# Tuning a minibinder against a MerR family regulator

The target is a MerR family transcriptional regulator from Lactobacillales.

Target sequence: MTKTYKISEISSLTGLSVTTLHYYEDLDLLKPQHSDSNCHEFTEQDLAWLDFIKRALATGMPLAKIQEYAKLREQGDATIIQRIGLLVEQERVLRGQIAELEAHLDFILQKKHGYYDHLQKNSER

Starting minibinder: DRLERLGRRFWRDFKREFRQSFGSDISPEDVEAADALLDSGLHPQLIIFLESLREAGRERAAQ

Computed backbone of the complex, before any changes:
């Protein structure tokens, strides 16, 4: 049995505003089910998809890339390789950001270690 | 162009929905920040920023 949701229910479940969900539709990121011609209804698959969009935005994935991913996703399993390619590129970006943050952390740790050494010298006097 | 137009519509509609939900307008400081993100074409960052404002508004309303 396939449960469907109205946009207000999706908004409540995801925490996303109705306005944001409409924006996703305008951007071709989200497409409601249209079994009946007058219904904007969504499924549990759409909830999982919205979670992906939310997380992809949070990783800094460019909107054009998320739109490309969405378009490929609509084509089904035939595009899995291409979708993996988009995720690999975003992985490379994230790994670069992690390396930069690690360098910042190392600077702070070195500074902190220097003060510990300074305090040790003073206590030895 | 089309993305810019959609972004401006999104921002306008978000401001209206925010006022309806919380009974007050988004602060001038936050409007300026959102305008800057939209003008810079930073649509993912705009979405994230605006949803954070809504989250904060819900937390205030719950207290």
């Amino acid at each position: 049995m396939t449960k469907t949701y109205k946009i207000s229910e999706i908004s409540s479940l995801t925490g996303l505003s109705v306005t944001t969900l409409h924006y996703y539709e305008d951007l071709d990121l989200l497409k409601p089910q249209h079994s009946d011609s007058n219904c904007h209804e969504f499924t549990e698959q759409d909830l999982a998809w919205l979670d992906f969009i939310k997380r992809a935005l949070a990783t800094g994935m460019p909107l054009a890339k998320i739109q490309e991913y969405a378009k490929l996703r609509e084509q089904g399993d035939a595009t899995i390789i291409q979708r993996i390619g988009l995720l690999v590129e975003q992985e490379r970006v994230l790994r670069g950001q992690i390396a930069e943050l690690e360098a910042h952390l190392d600077f702070i740790l070195q500074k902190k270690h220097g003060y510990y050494d300074h305090l040790q010298k003073n206590s030895e006097r | 162009d089309r993305l810019e137009r959609l972004g401006r519509r999104f921002w306008r509609d978000f401001k209206r929905e925010f006022r309806q939900s919380f009974g007050s307008d988004i602060s001038p400081e936050d409007v300026e920040a959102a305008d800057a993100l939209l003008d810079s074409g930073l649509h993912p960052q705009l979405i994230i920023f605006l949803e954070s404002l809504r989250e904060a508004g819900r937390e205030r309303a719950a207290q």

Nothing here has been measured in a lab: all structures and effects on binding are computed predictions.

## Helix 3 and its neighbours on helix 1

The first variant changes binder arginine 54 to methionine. On helix 3, the arginine lies against target Ser17 and hydrogen-bonds to the backbone of target Gly15. With methionine in place, predicted binding rises sharply.

Met54 keeps the Ser17 contact without the hydrogen bond, and binder Glu17 loses its bond to that serine. These contacts don't explain the gain, though an uncharged side chain may be easier to shield from water here. This variant becomes the baseline, the design on which further mutations are made.

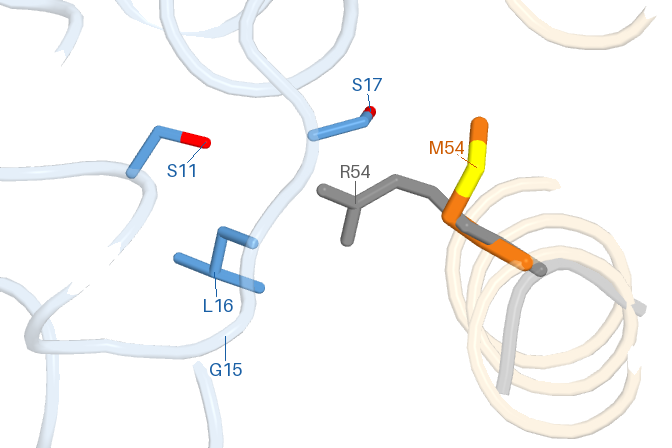
Arginine 54 to methionine near target Gly15 and Ser17, with the old side chain gray, the new one orange and target residues blue. Here and below, any dashes link polar atoms that lie close in one sampled model; the description keeps to bonds found in a majority of the models.

Also on helix 3, binder histidine 43 changes to tyrosine. The histidine hydrogen-bonds to target Tyr23 and rests against target Leu63. The computed outcome is an improvement in binding.

Tyr43 keeps only the Leu63 contact, while binder Leu3 loses touch with that leucine. The larger ring may suit a hydrophobic neighbour well enough to outweigh the lost bond. Tyr43 joins the baseline.

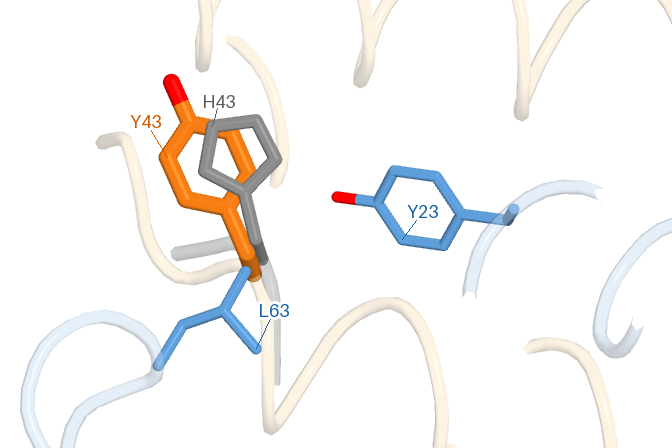
Histidine 43 to tyrosine, with target Tyr23 and Leu63.

Changing binder isoleucine 47 to valine trims a side chain that nestles against target Tyr23, Tyr24 and Leu57. The swap is expected to leave a weaker binder. Val47 still meets Tyr23 and Leu57 but no longer reaches Tyr24, suggesting that isoleucine's extra carbon helps fill this hydrophobic patch. Ile47 stays.

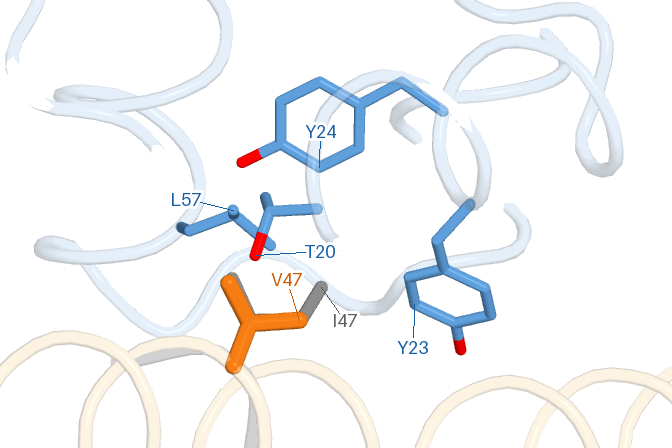
Isoleucine 47 to valine among target Tyr23, Tyr24 and Leu57.

The next variant pairs phenylalanine 14 to asparagine with glutamate 51 to histidine. On binder helix 1, Phe14 only grazes target Ser17 and Thr19. On helix 3, Glu51 sits against target Leu16 and Thr20 and hydrogen-bonds to Thr20 and to both the side chain and backbone of Ser17. Predicted binding trails the baseline by a wide margin.

The variant cannot be placed reliably on the target and is dropped. Histidine probably cannot reproduce the carboxylate's hydrogen bonds, but losing the phenylalanine could matter too.

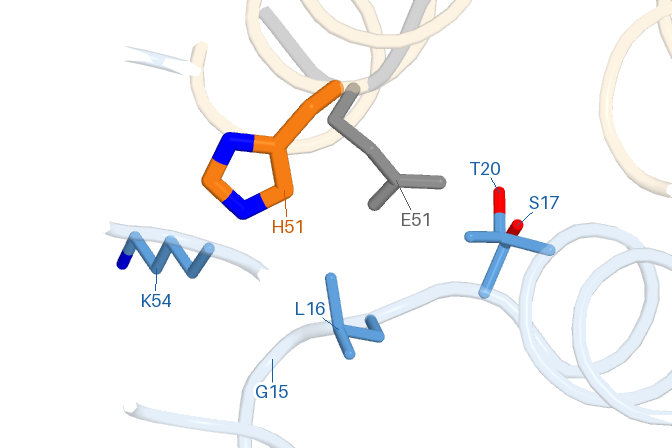
Glutamate 51 to histidine near target Leu16, Ser17 and Thr20, with the variant laid onto the earlier design's pose.

Binder arginine 9 to alanine comes together with methionine 54 back to arginine. Arg9, on helix 1, forms a salt bridge with target Asp26, and Met54 touches target Ser17. If tested, this pair is predicted to come out far behind the baseline.

Again, no dependable bound structure emerges. The pair undoes an earlier gain and removes the charge facing Asp26, so both mutations may contribute. Neither is kept.

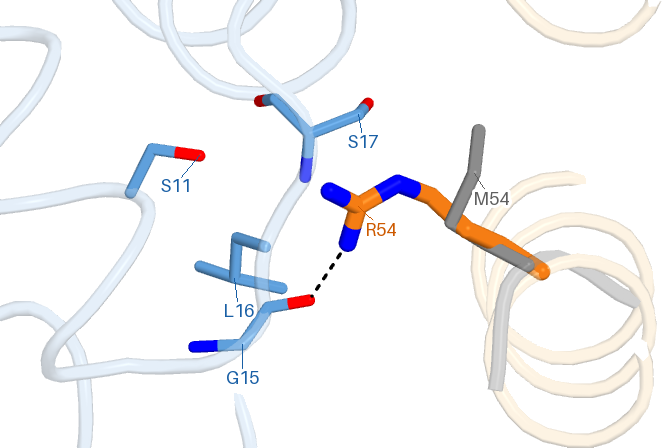
Methionine 54 to arginine beside target Gly15, Leu16 and Ser17.

Binder proline 44 to lysine alters a spot near the start of helix 3, where the proline meets target Leu57, Pro62 and Leu63. Of the two designs, the baseline is by far the better predicted binder.

Lys44 contacts target Leu57 and Met61, while binder Tyr43 loses target Leu63 and binder Ile47 loses target Leu57. A long, charged side chain seems to disrupt the surrounding hydrophobic packing. The lysine is discarded.

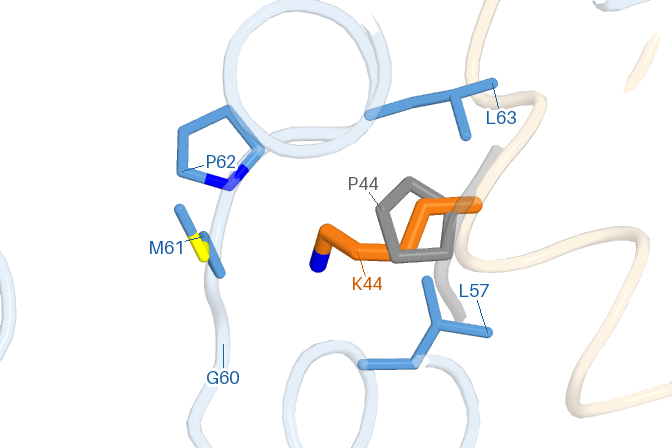
Proline 44 to lysine, with target Leu57, Met61, Pro62 and Leu63.

Another variant combines binder glutamate 17 to asparagine with tyrosine 43 to valine. Glu17, on helix 1, hydrogen-bonds to the backbone of target Val18 and Thr19 and to the Thr19 side chain. Tyr43 leans on target Leu63. With both mutations in place, modelled binding falls steeply.

Asn17 only brushes target Ser17 and Thr19, whereas Val43 touches target Tyr23 and Leu63. The shorter, neutral asparagine's failure to keep the hydrogen bonds is a plausible cause, although the valine's effect cannot be separated out. The baseline stands.

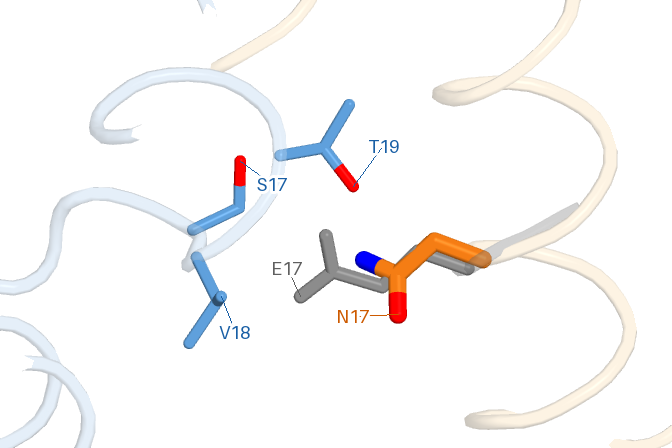
Glutamate 17 to asparagine beside target Ser17, Val18 and Thr19.

## The N-terminus and the face of helix 1

Binder arginine 2 to proline replaces a residue that hydrogen-bonds to the backbone of target Asp26. The predicted outcome is essentially no change in binding. Pro2 makes no lasting target contact, so the bond at this end of the helix probably adds little. The baseline keeps Arg2.

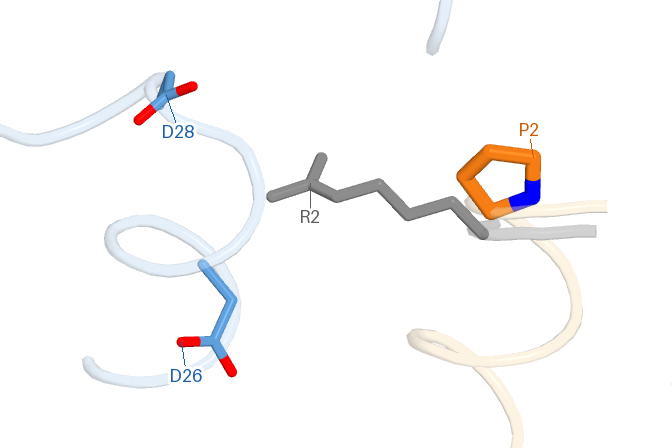
Arginine 2 to proline near target Asp26 and Asp28.

Next come binder aspartate 1 to serine and aspartate 13 to asparagine. Asp1, at the tip of the chain, has no consistent target partner, and Asp13 only skims target Thr19. These swaps are expected to leave about as good a binder.

Ser1 and Asn13 are just as uninvolved, which may be why removing the charges matters so little. Binder Pro44 loses its contact with target Leu63 at no evident cost. Neither mutation is adopted.

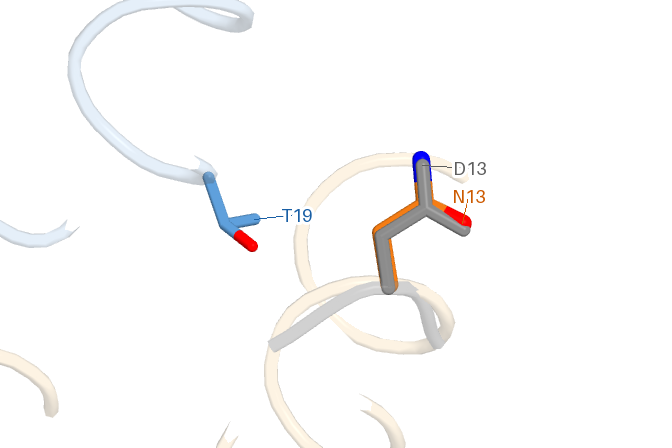
Aspartate 13 to asparagine beside target Thr19.

Binder leucine 6 to histidine changes a helix 1 residue lying against target Asp26. Computed binding falls short of the baseline's.

His6 touches target Tyr23, Asp26 and Leu27, and target Leu63 gains contact with binder Leu3 while losing binder Pro44. The broader contacts don't explain the loss; partly burying a polar ring without a hydrogen bond may be costly. Leu6 stays.

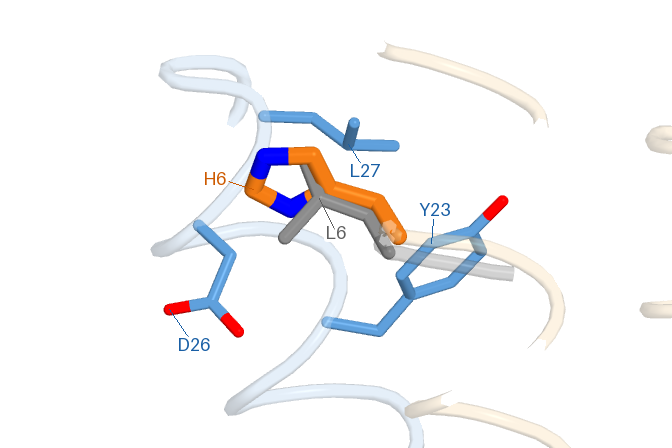
Leucine 6 to histidine, with target Tyr23, Asp26 and Leu27.

Binder phenylalanine 14 to lysine replaces the ring that lightly touches target Ser17 and Thr19. In a test, this variant would be expected to finish far behind the baseline.

Yet Lys14 hydrogen-bonds to target Ser17 and Thr20 and presses against Thr19. Binder Glu17 adds contacts with target Ser17 and Thr19, and binder Arg2 gains a salt bridge to target Asp28. Added contacts evidently guarantee nothing. Phe14 may support the binder's own core, which would also fit the poor result of the variant containing Asn14. The phenylalanine remains.

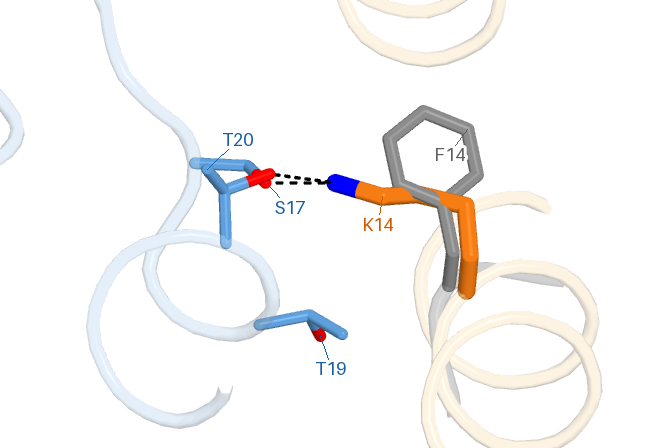
Phenylalanine 14 to lysine near target Ser17, Thr19 and Thr20.

## Around target Leu63, Asp26 and Thr19

Binder tryptophan 11 to leucine is paired with proline 44 to glycine. Trp11, on helix 1, has no persistent target contact, while Pro44 sits against target Leu57, Pro62 and Leu63. Between baseline and variant, the better predicted binder is the variant.

Leu11 also stays off the target, and Gly44 only grazes Leu57 and Leu63, but binder Ile47 now reaches target Leu63. Removing the proline ring may let helix 3 settle differently, or the leucine may adjust the binder's internal packing. Neither can be credited alone, and both enter the baseline.

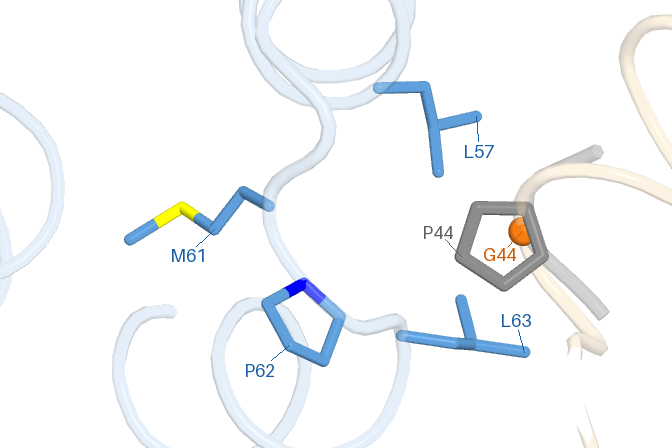
Proline 44 to glycine, with target Leu57, Pro62 and Leu63.

Binder arginine 9 to lysine is combined with aspartate 13 to asparagine. Arg9 holds the salt bridge to target Asp26, and Asp13 is in marginal contact with target Thr19. With these in place, predicted binding stays about level. Lys9 preserves the bridge and Asn13 remains peripheral, suggesting that either positive side chain serves at position 9. The baseline is unchanged.

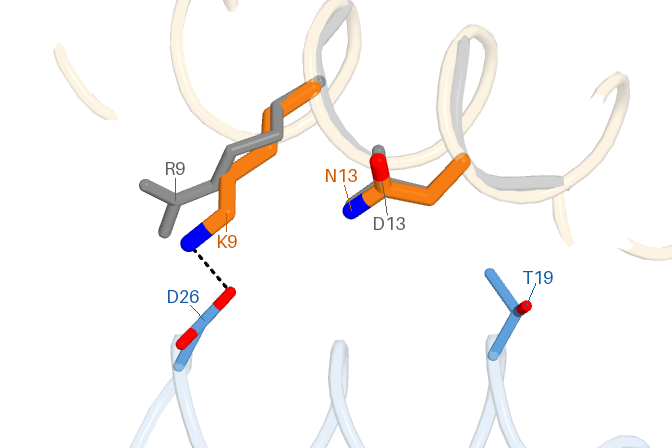
Arginine 9 to lysine and aspartate 13 to asparagine, with target Thr19 and Asp26.

Binder phenylalanine 10 to methionine removes a helix 1 ring that spans target Thr19, Thr20 and Tyr23. The modelled result is a loss of binding.

Met10 keeps Thr19 and Tyr23, but both it and binder Glu51 lose their packing against target Thr20. New contacts from binder Leu3, Leu6 and Asp13 apparently do not compensate. A broad, rigid ring probably covers this surface better than a flexible chain, and Phe10 is retained.

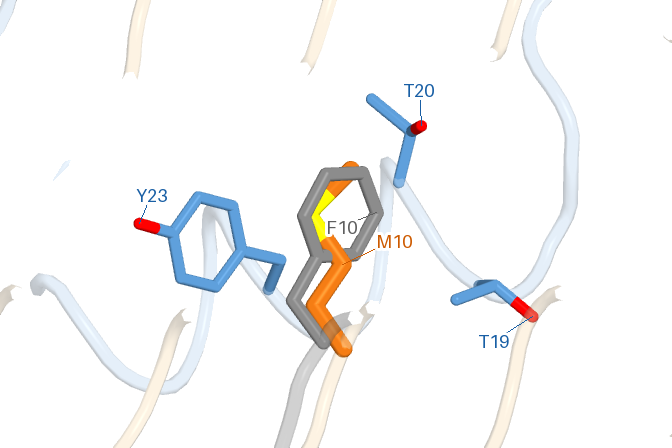
Phenylalanine 10 to methionine beside target Thr19, Thr20 and Tyr23.

The following variant changes binder glutamate 17 to tryptophan and isoleucine 48 to tryptophan. Glu17 hydrogen-bonds to target Val18 and Thr19, and Ile48, on helix 3, contacts target Leu57. The swaps are predicted to leave a much weaker binder.

The bound arrangement is too uncertain to read contacts from. Lost carboxylate bonds, crowding by the bulky rings, or both could be responsible. The pair is set aside.

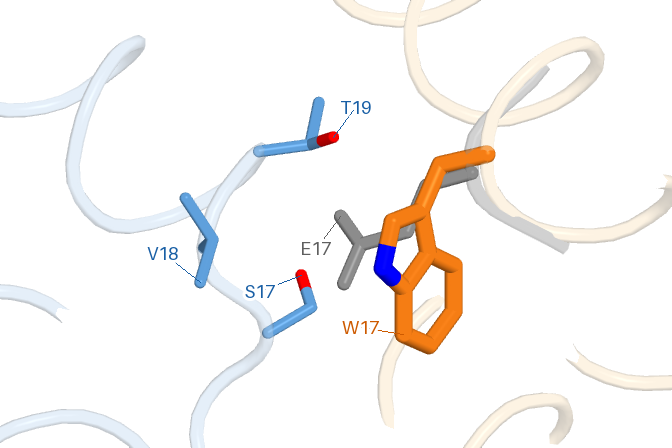
Glutamate 17 to tryptophan near target Ser17, Val18 and Thr19, with the variant laid onto the earlier design's pose.

## Helix 1 and the target's tyrosines

Binder glycine 7 to alanine adds a methyl group where helix 1 just brushes target Tyr23. Predicted binding resembles the baseline's. Ala7 touches Tyr23 just as lightly, and binder Ile47 regains target Tyr24 without clear benefit. There seems to be room for the methyl but little for it to do, and Gly7 stays.

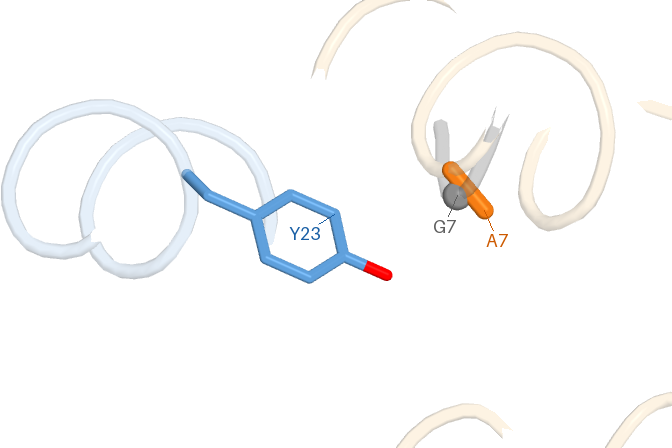
Glycine 7 to alanine near target Tyr23.

Binder phenylalanine 18 to tyrosine adds a hydroxyl to a helix 1 residue with no stable target contact. If tested, it is expected to come out roughly level with the baseline. Binder Ile47 again picks up target Tyr24, but Tyr18 stays away from the target, which probably explains the tolerance. It is not carried forward.

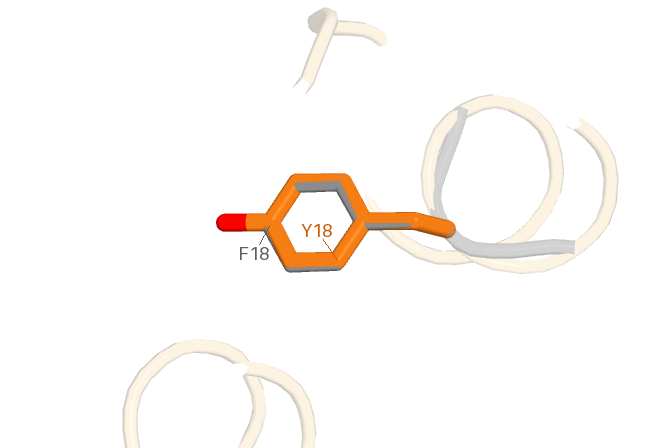
Phenylalanine 18 to tyrosine, with no target residue close enough to draw.

Binder glycine 7 to alanine and arginine 9 to lysine now appear together. Gly7 skims target Tyr23, and Arg9 pairs with target Asp26. Neither this variant nor the baseline is clearly the better predicted binder.

Ala7 keeps the light touch, Lys9 keeps the salt bridge, and binder Ile47 gains target Tyr24. Both mutations appear to preserve the chemistry that matters, and neither is adopted.

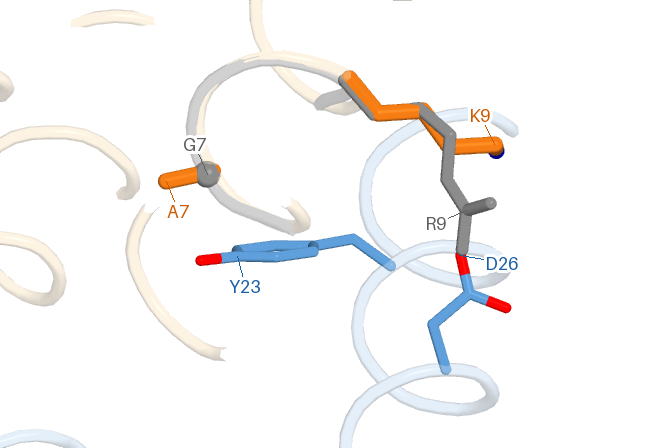
Glycine 7 to alanine and arginine 9 to lysine, with target Tyr23 and Asp26.

## The whole interface

The best design carries tryptophan 11 to leucine, histidine 43 to tyrosine, proline 44 to glycine and arginine 54 to methionine. It is predicted to bind far better than the starting design, and its interface is modelled with confidence.

Final sequence: DRLERLGRRFLRDFKREFRQSFGSDISPEDVEAADALLDSGLYGQLIIFLESLMEAGRERAAQ

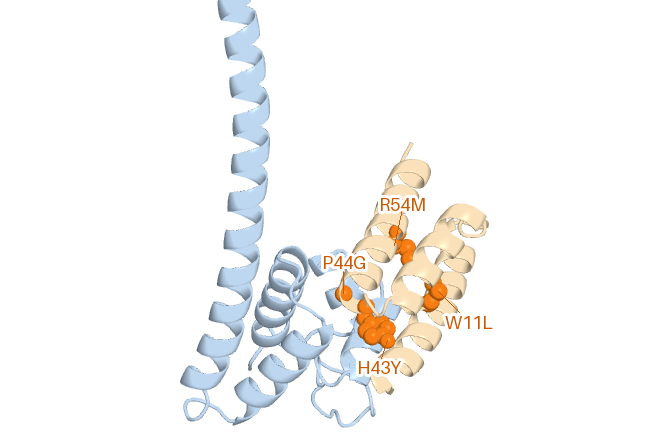
The final complex, with the target pale blue, the binder pale orange and side chains that differ from the start as orange spheres.

Along target Ser17 to Thr20, the predictions favor hydrogen-bond acceptors, supplied by binder Glu17 and Glu51, although each was only replaced alongside another mutation. Nearby, they favor methionine over arginine at binder position 54, and an aromatic ring at position 10 to cover target Thr19, Thr20 and Tyr23. Either arginine or lysine at binder position 9 can pair with target Asp26.

Around target Leu57 and Leu63, the favored surface is hydrophobic: binder Tyr43, Ile47 and Ile48, with Gly44 doing well in combination with Leu11. The predictions argue against lysine at binder position 14 or 44, histidine at 6, shortening Ile47 to valine, and tryptophans at 17 and 48 together. The changes tried at positions 1, 2, 7, 13 and 18 leave predicted binding about the same.